The target is superoxide dismutase.

Target sequence: MSAETLTYHHDKHHQTYVDTLNSIAAENPAIAKKTLEQIIQTETGKTFNQAAQVYNHTFFFNNLSPNGGGEPTGRVAELITRDFGSFEKFKEEFSAAAISHFGSGWVWLIADDGKLKIAQGHDAGNPIHESKTPLMNIDVWEHSYYIDYRNNRAEYVKNYWFLINWDFVNEKVAEAGL

Starting minibinder sequence: QRVTFADFNELLDQVDPRHERLKVVLREFMRSQFDRLAADDDDDDGGMTARDLLEIMRDILRRNGLLQ

Backbone model:
Amino acid sequence: MSAETLTYHHDKHHQTYVDTLNSIAAENPAIAKKTLEQIIQTETGKTFNQAAQVYNHTFFFNNLSPNGGGEPTGRVAELITRDFGSFEKFKEEFSAAAISHFGSGWVWLIADDGKLKIAQGHDAGNPIHESKTPLMNIDVWEHSYYIDYRNNRAEYVKNYWFLINWDFVNEKVAEAGL
Amino acid sequence: QRVTFADFNELLDQVDPRHERLKVVLREFMRSQFDRLAADDDDDDGGMTARDLLEIMRDILRRNGLLQ
């Protein structure tokens, strides 16, 4: 097993990911050889929700680092400038989407045919289902006391920017062939 | 044996206090997910449970050396 392969398996396949794959395979033998990403792309309903929930939460945690934040580096910094004009403009648009999202779901930075875009998904929604590549995400939610939670969501989004794991984001850019 | 929001707070209390920004983000994230899971926890959905979410967070925090 190569060092690159060992690093990939160590970094990407935690126990709940593996358990979810095994559970799906047991209930759906016809798709037993698919990865979670392939299941998210091709399936619907309960099978999709099961795979996407694990994927989205795993992605979000990997997107964070206690030593993250700051301005983007590497290839994603170039792409953000190309497609949004600046990091500051991107940050403003992404933050506005996260603060204003109606309902529960996710705000994503995606690659769509080589272009970076901001997308939103309701509930378990995931851009892989539409053949778009996720690069970054943030969890968003609906509260019955929306006004009371606005300051909390603003602080949440503020703190999120100090925690972004730009190395993880750049890994996703590379996986997208960008 | 039901996982509660207190279980998530106990896990976050194991994270070094110097990582307060991370703890704030994770606490708000976990609160939103717990509310969503409670709202969407239809017995037949087959989706992720609150226990699954707790174990994902624990595993990732452990892998990054963040649990005391």

All the structures and outcomes that follow come from computation, not from experiment.

What do the binder mutations R21F and D52L do in round 1?

Result: They are expected to hurt binding badly. In the starting design, R21 on helix 2 hydrogen-bonds to target N159 and rests against target F162 and L163, while D52 on helix 3 only grazes target T16. The variant cannot be placed reliably. Phenylalanine cannot make arginine's hydrogen bond, which may contribute.

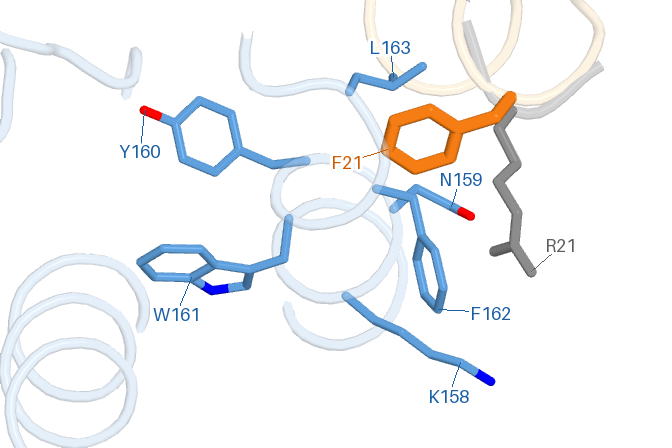
R21F overlaid on the earlier pose near target N159, F162 and L163, with the old side chain gray, the new one orange and target residues blue. The close-ups each come from a single predicted structure, whose polar contacts are dashed; only those that persist from model to model count as bonds in the text.

How do E28F and R63L fare in round 2?

Result: The pair is expected to hurt. Binder position 28, on helix 2, leaves target Y156 for L64 and L163. Position 63, on helix 3, leaves target H14 for N67, making a backbone hydrogen bond. The binder shifts and its L26 loses target F61, so the new contacts may come at the cost of the original fit.

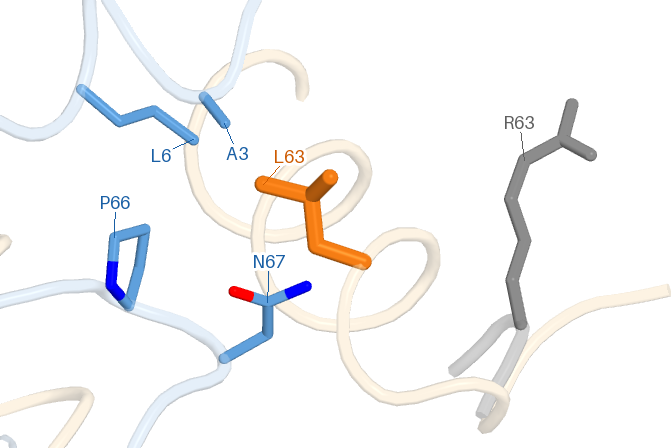
R63L near target P66 and N67, with the old binder overlaid on the new pose.

Round 3 tries F29P and S32W on helix 2. What happens?

Result: Expect them to hurt severely. Binder F29 lies among target H57, F60, F61, W106 and D139, and binder S32 hydrogen-bonds to that same D139. No dependable pose emerges. Proline removes the ring and tends to break helices, while tryptophan may crowd a spot suited to a small hydroxyl.

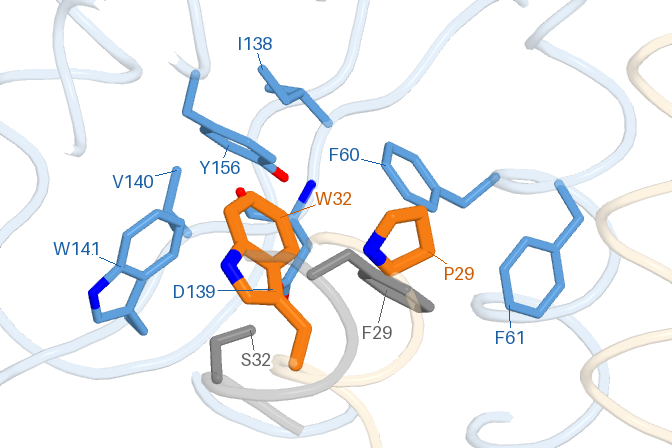
F29P and S32W overlaid on the earlier pose near target F60, F61, D139 and W141.

What about R21N with L26F in round 4?

Result: This is expected to hurt a great deal. Binder N21 keeps the hydrogen bond to target N159 but no longer reaches L163. Binder F26, on helix 2, still meets target F61 and adds L64. These small differences do not explain so large a drop.

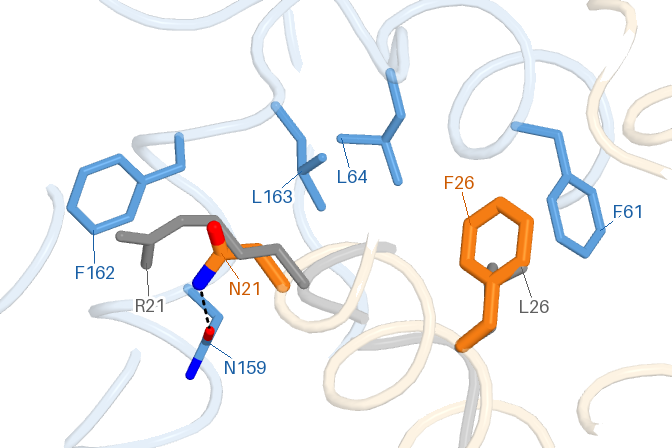
R21N and L26F beside target F61, L64, N159 and F162.

Where do V24N and Q33L, both on helix 2, lead in round 5?

Result: They are expected to hurt sharply. Binder N24 gains a hydrogen bond to target N159, which valine only brushed. Binder L33 still touches target H57 but cannot make glutamine's hydrogen bonds to H57 and D139. Leaving those polar groups beside a nonpolar side chain plausibly outweighs the gain.

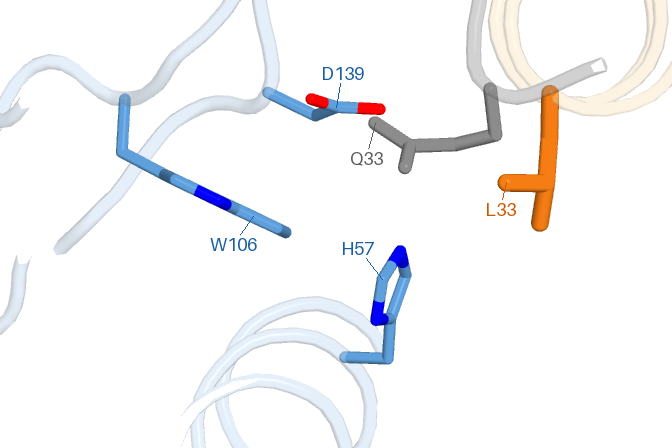
Q33L beside target H57, W106 and D139.

Round 6 pairs D52L with I60F on helix 3. How does that go?

Result: The pair is expected to help, and both mutations are carried into the working design. Binder position 60 keeps target F61 and trades T58 for L64, a hydrophobic setting that suits an aromatic ring. Binder R63 gains a hydrogen bond to target N62, though a few contacts elsewhere lapse. Binder L52 still only grazes target T16, so the ring seems the likelier contributor, but neither mutation is tested alone. Tolerance of D52L here casts suspicion on R21F in round 1.

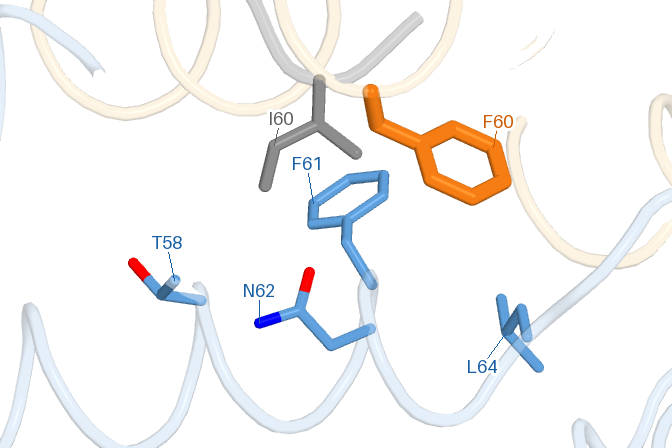
I60F beside target T58, F61 and L64.

What do E28I and I56Q bring in round 7?

Result: These are expected to help, and both join the working design. Binder position 28 moves from target N152 to Y156, whose ring suits a nonpolar neighbor. On helix 3, binder Q56 gives up target H57 but keeps F61 and hydrogen-bonds to T58. Binder F29 regains target W106, S32 regains its bond to target D139, and L52 settles against target T20. The benefit may therefore be spread across both helices.

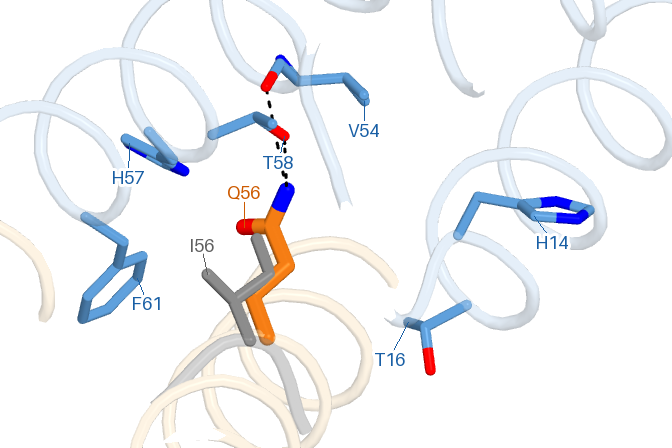
I56Q beside target H57, T58 and F61.

How does the working design respond to F29L and L52N in round 8?

Result: The change is expected to hurt heavily. With no trustworthy pose, new contacts are unknown. Leucine may be too small to replace binder F29 among the target's aromatic rings, and asparagine puts a polar group where binder L52 met target T20.

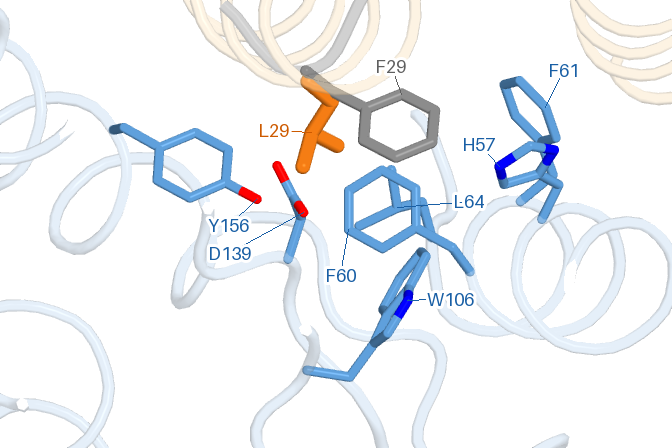
F29L overlaid on the earlier pose near target H57, F60, F61 and W106.

What follows from L26D and N64Y in round 9?

Result: Together they are expected to hurt greatly. Binder L26 rests on target F61, and binder N64, on helix 3, on target P66. The variant's placement is uncertain. Burying a carboxylate against a phenyl ring is probably costly, though the tyrosine may share the blame.

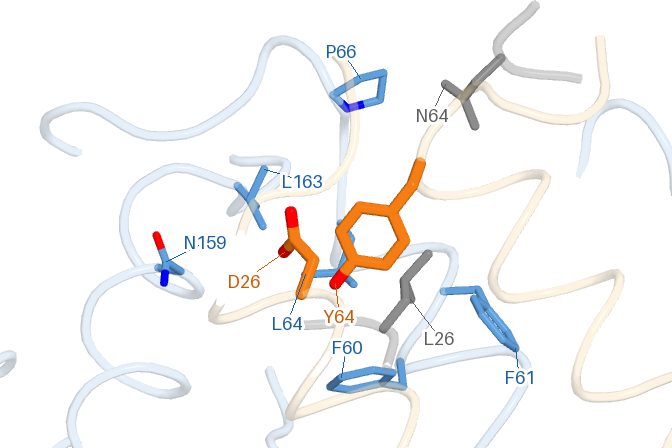
L26D and N64Y overlaid on the earlier pose near target F61, L64 and P66.

Round 10 introduces V25K and D59G. What is the effect?

Result: They too are expected to hurt badly. Binder V25, on helix 2, nestles among target Y156, N159 and L163, an awkward place for a long, charged lysine. Binder D59 has no lasting target contact, but glycine could loosen helix 3. No reliable complex is predicted.

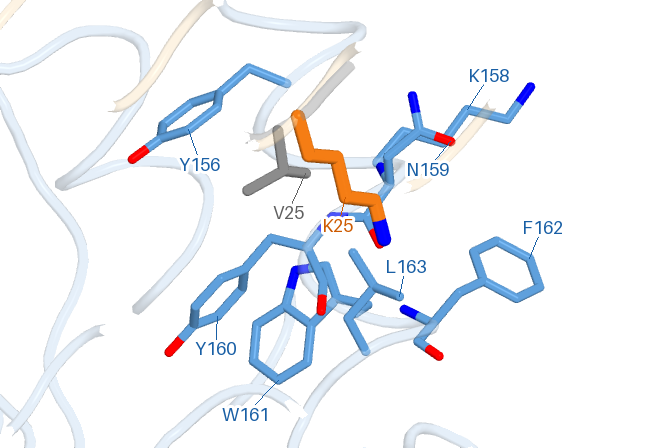
V25K overlaid on the earlier pose near target Y156, N159 and L163.

What do F60M and L66Y do in round 11?

Result: Expect this pair to hurt substantially. Binder M60 keeps target F61 but loses L64, while Y66, in the binder's closing loop, touches target P66 as leucine did. Binder R21, V24 and L52 also lose packing, suggesting a looser fit well beyond the mutated sites.

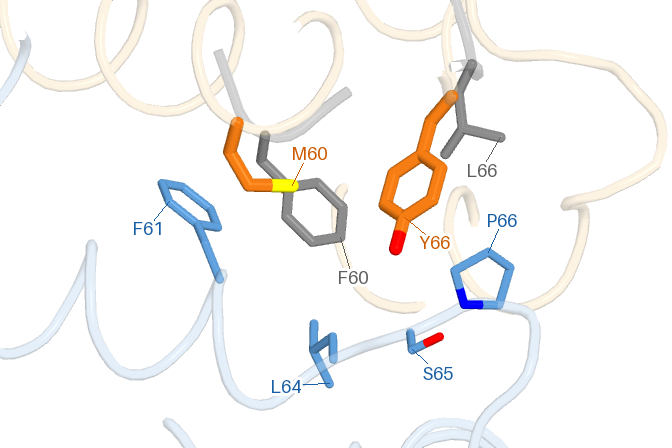
F60M and L66Y beside target F61, L64 and P66.

And L26E with M57G in round 12?

Result: These are expected to hurt severely. Binder L26 and M57, the latter on helix 3, both lean on target F61, and the variant has no credible pose. Swapping one for a charge and stripping the other's side chain probably leaves that ring poorly covered.

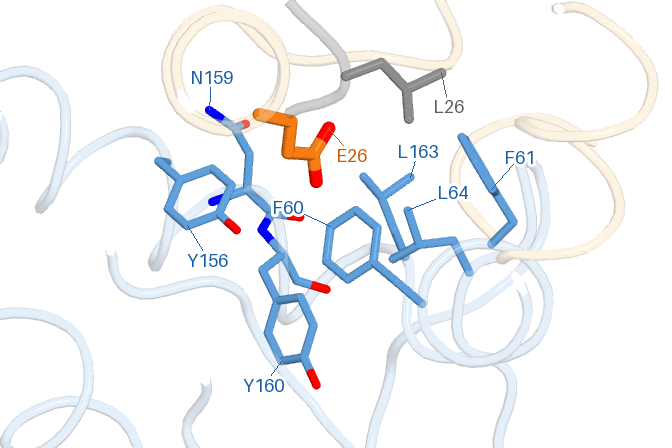
L26E overlaid on the earlier pose near target F60, F61 and L64.

How do L26M and Q56H compare in round 13?

Result: They are expected to hurt. Binder M26 stays on target F61, and binder H56 keeps the hydrogen bond to target T58 while adding one to H14. However, the binder shifts, separating its F29 from target W106 and its S32 from target D139. Local gains seem not to repay those losses.

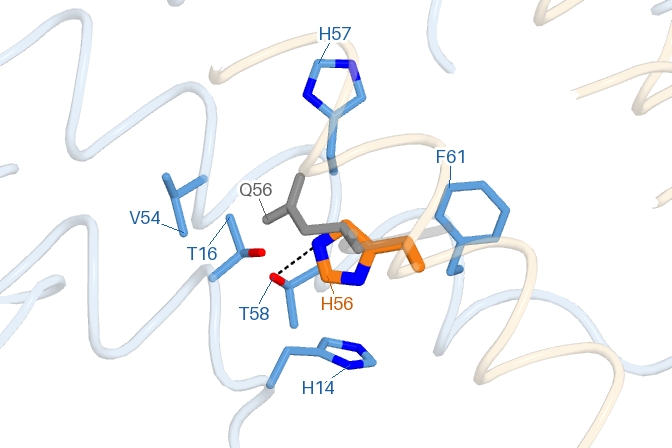
Q56H beside target H14, H57, T58 and F61.

Round 14 combines F60L and R63E. What comes of it?

Result: Little change is expected, and the working design stays. Binder L60 loses target L64 but keeps F61 and reaches H14, H57 and T58. Binder E63 touches target H14 in place of arginine's hydrogen bond to N62. Binder L22 picks up target L64 and P66, perhaps offsetting the losses.

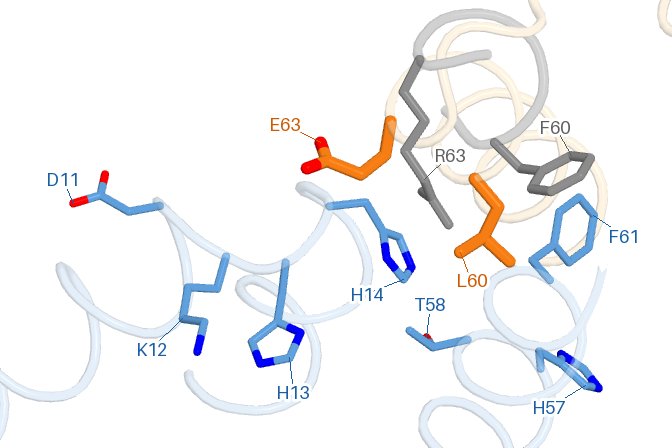
F60L and R63E beside target H14, H57, T58 and F61.

What happens with E55Q and F60A, both on helix 3, in round 15?

Result: They are expected to hurt a great deal. Binder position 55 loses only a glancing contact with target T16. The binder takes a different pose, with A60 on target F162 instead of F61 and L64, which suggests that position 60 needs bulk to hold its place.

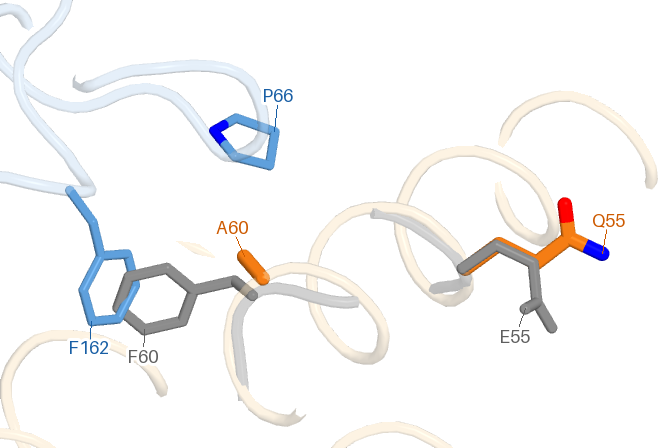
E55Q and F60A with target P66 and F162, the old binder overlaid on the new pose.

Where do M30W and Q33N on helix 2 leave things in round 16?

Result: This pair is expected to hurt. Binder W30 fails to keep methionine's contact with target F61. Binder N33 loses the hydrogen bonds to target H57 and D139, and neighboring S32 loses its bond too. Taken with round 5, this suggests that position 33 needs glutamine's length as well as its amide.

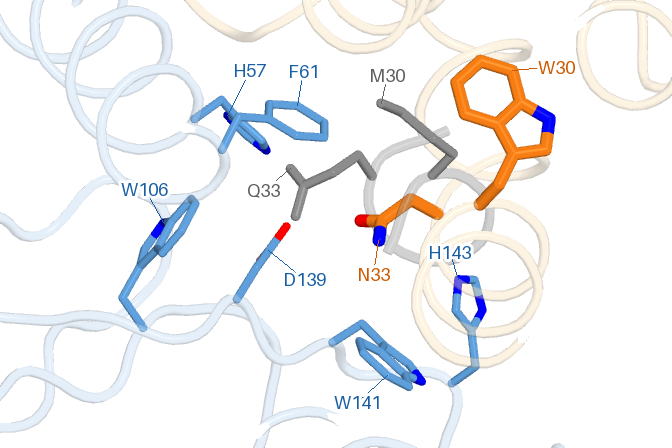
M30W and Q33N beside target H57, F61 and D139.

What do L37H and N64F do in round 17?

Result: They are expected to make no real difference, and neither is kept. Binder H37, on helix 2, skims target Q53 as leucine did, and also brushes H57. Binder F64 adds target S65 to its P66 contact, while binder L52 and L53 lose some packing. Both sites may be too peripheral for these swaps to pay.

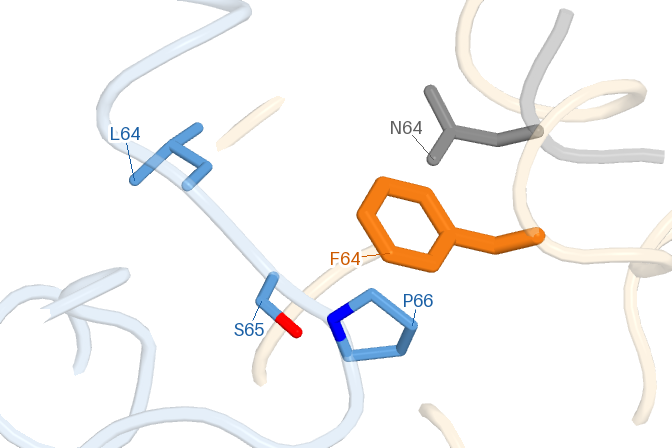
N64F beside target S65 and P66.

How do F60L and N64L fare in round 18?

Result: They are expected to hurt sharply. Binder L60 touches only target F61, and binder L64 stays on target P66. The pose slides, parting binder S32 from target D139 and binder L66 from target P66. Since F60L is tolerated in round 14, its effect seems to depend on the accompanying mutation.

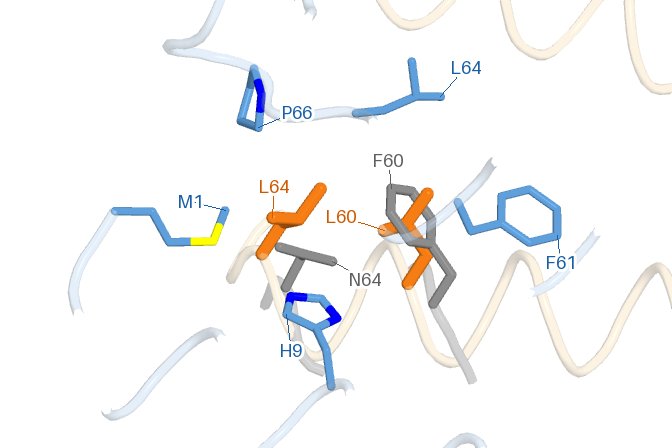
F60L and N64L beside target F61, L64 and P66.

Which design comes out best overall?

The working design from round 7 does, carrying E28I, D52L, I56Q and I60F. It is predicted to bind far better than the start, with a confidently modelled interface.

Final sequence: QRVTFADFNELLDQVDPRHERLKVVLRIFMRSQFDRLAADDDDDDGGMTARLLLEQMRDFLRRNGLLQ

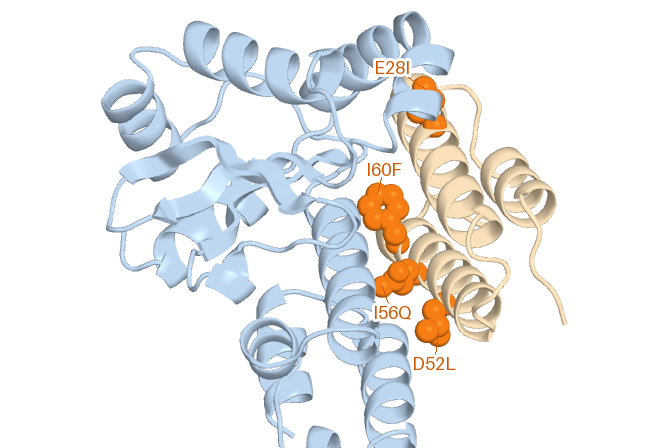
The final complex, with the target pale blue, the binder pale orange and the side chains that differ from the start as orange spheres.

What does this target want from a binder?

The predictions favor hydrophobic cover around target F61, supplied by binder L26, M30, L53, M57 and F60, with binder F29 reaching among target H57, F60, F61 and W106. They also favor compact nonpolar side chains at binder 25 and 28, against target Y156.

Polar partners should have the right reach: binder Q33 for target H57 and D139, S32 for D139, Q56 for T58 and R21 for N159. Binder D45 also forms a salt bridge with target K46, though no round tests it.

Because mutations come in pairs, individual preferences remain inferences. The predictions argue against charges at binder 25 or 26, loss of the ring at 29, a tiny side chain at 60, and substitutions that break the hydrogen bonds to target D139. Extra contacts tend not to pay when the binder shifts to make them.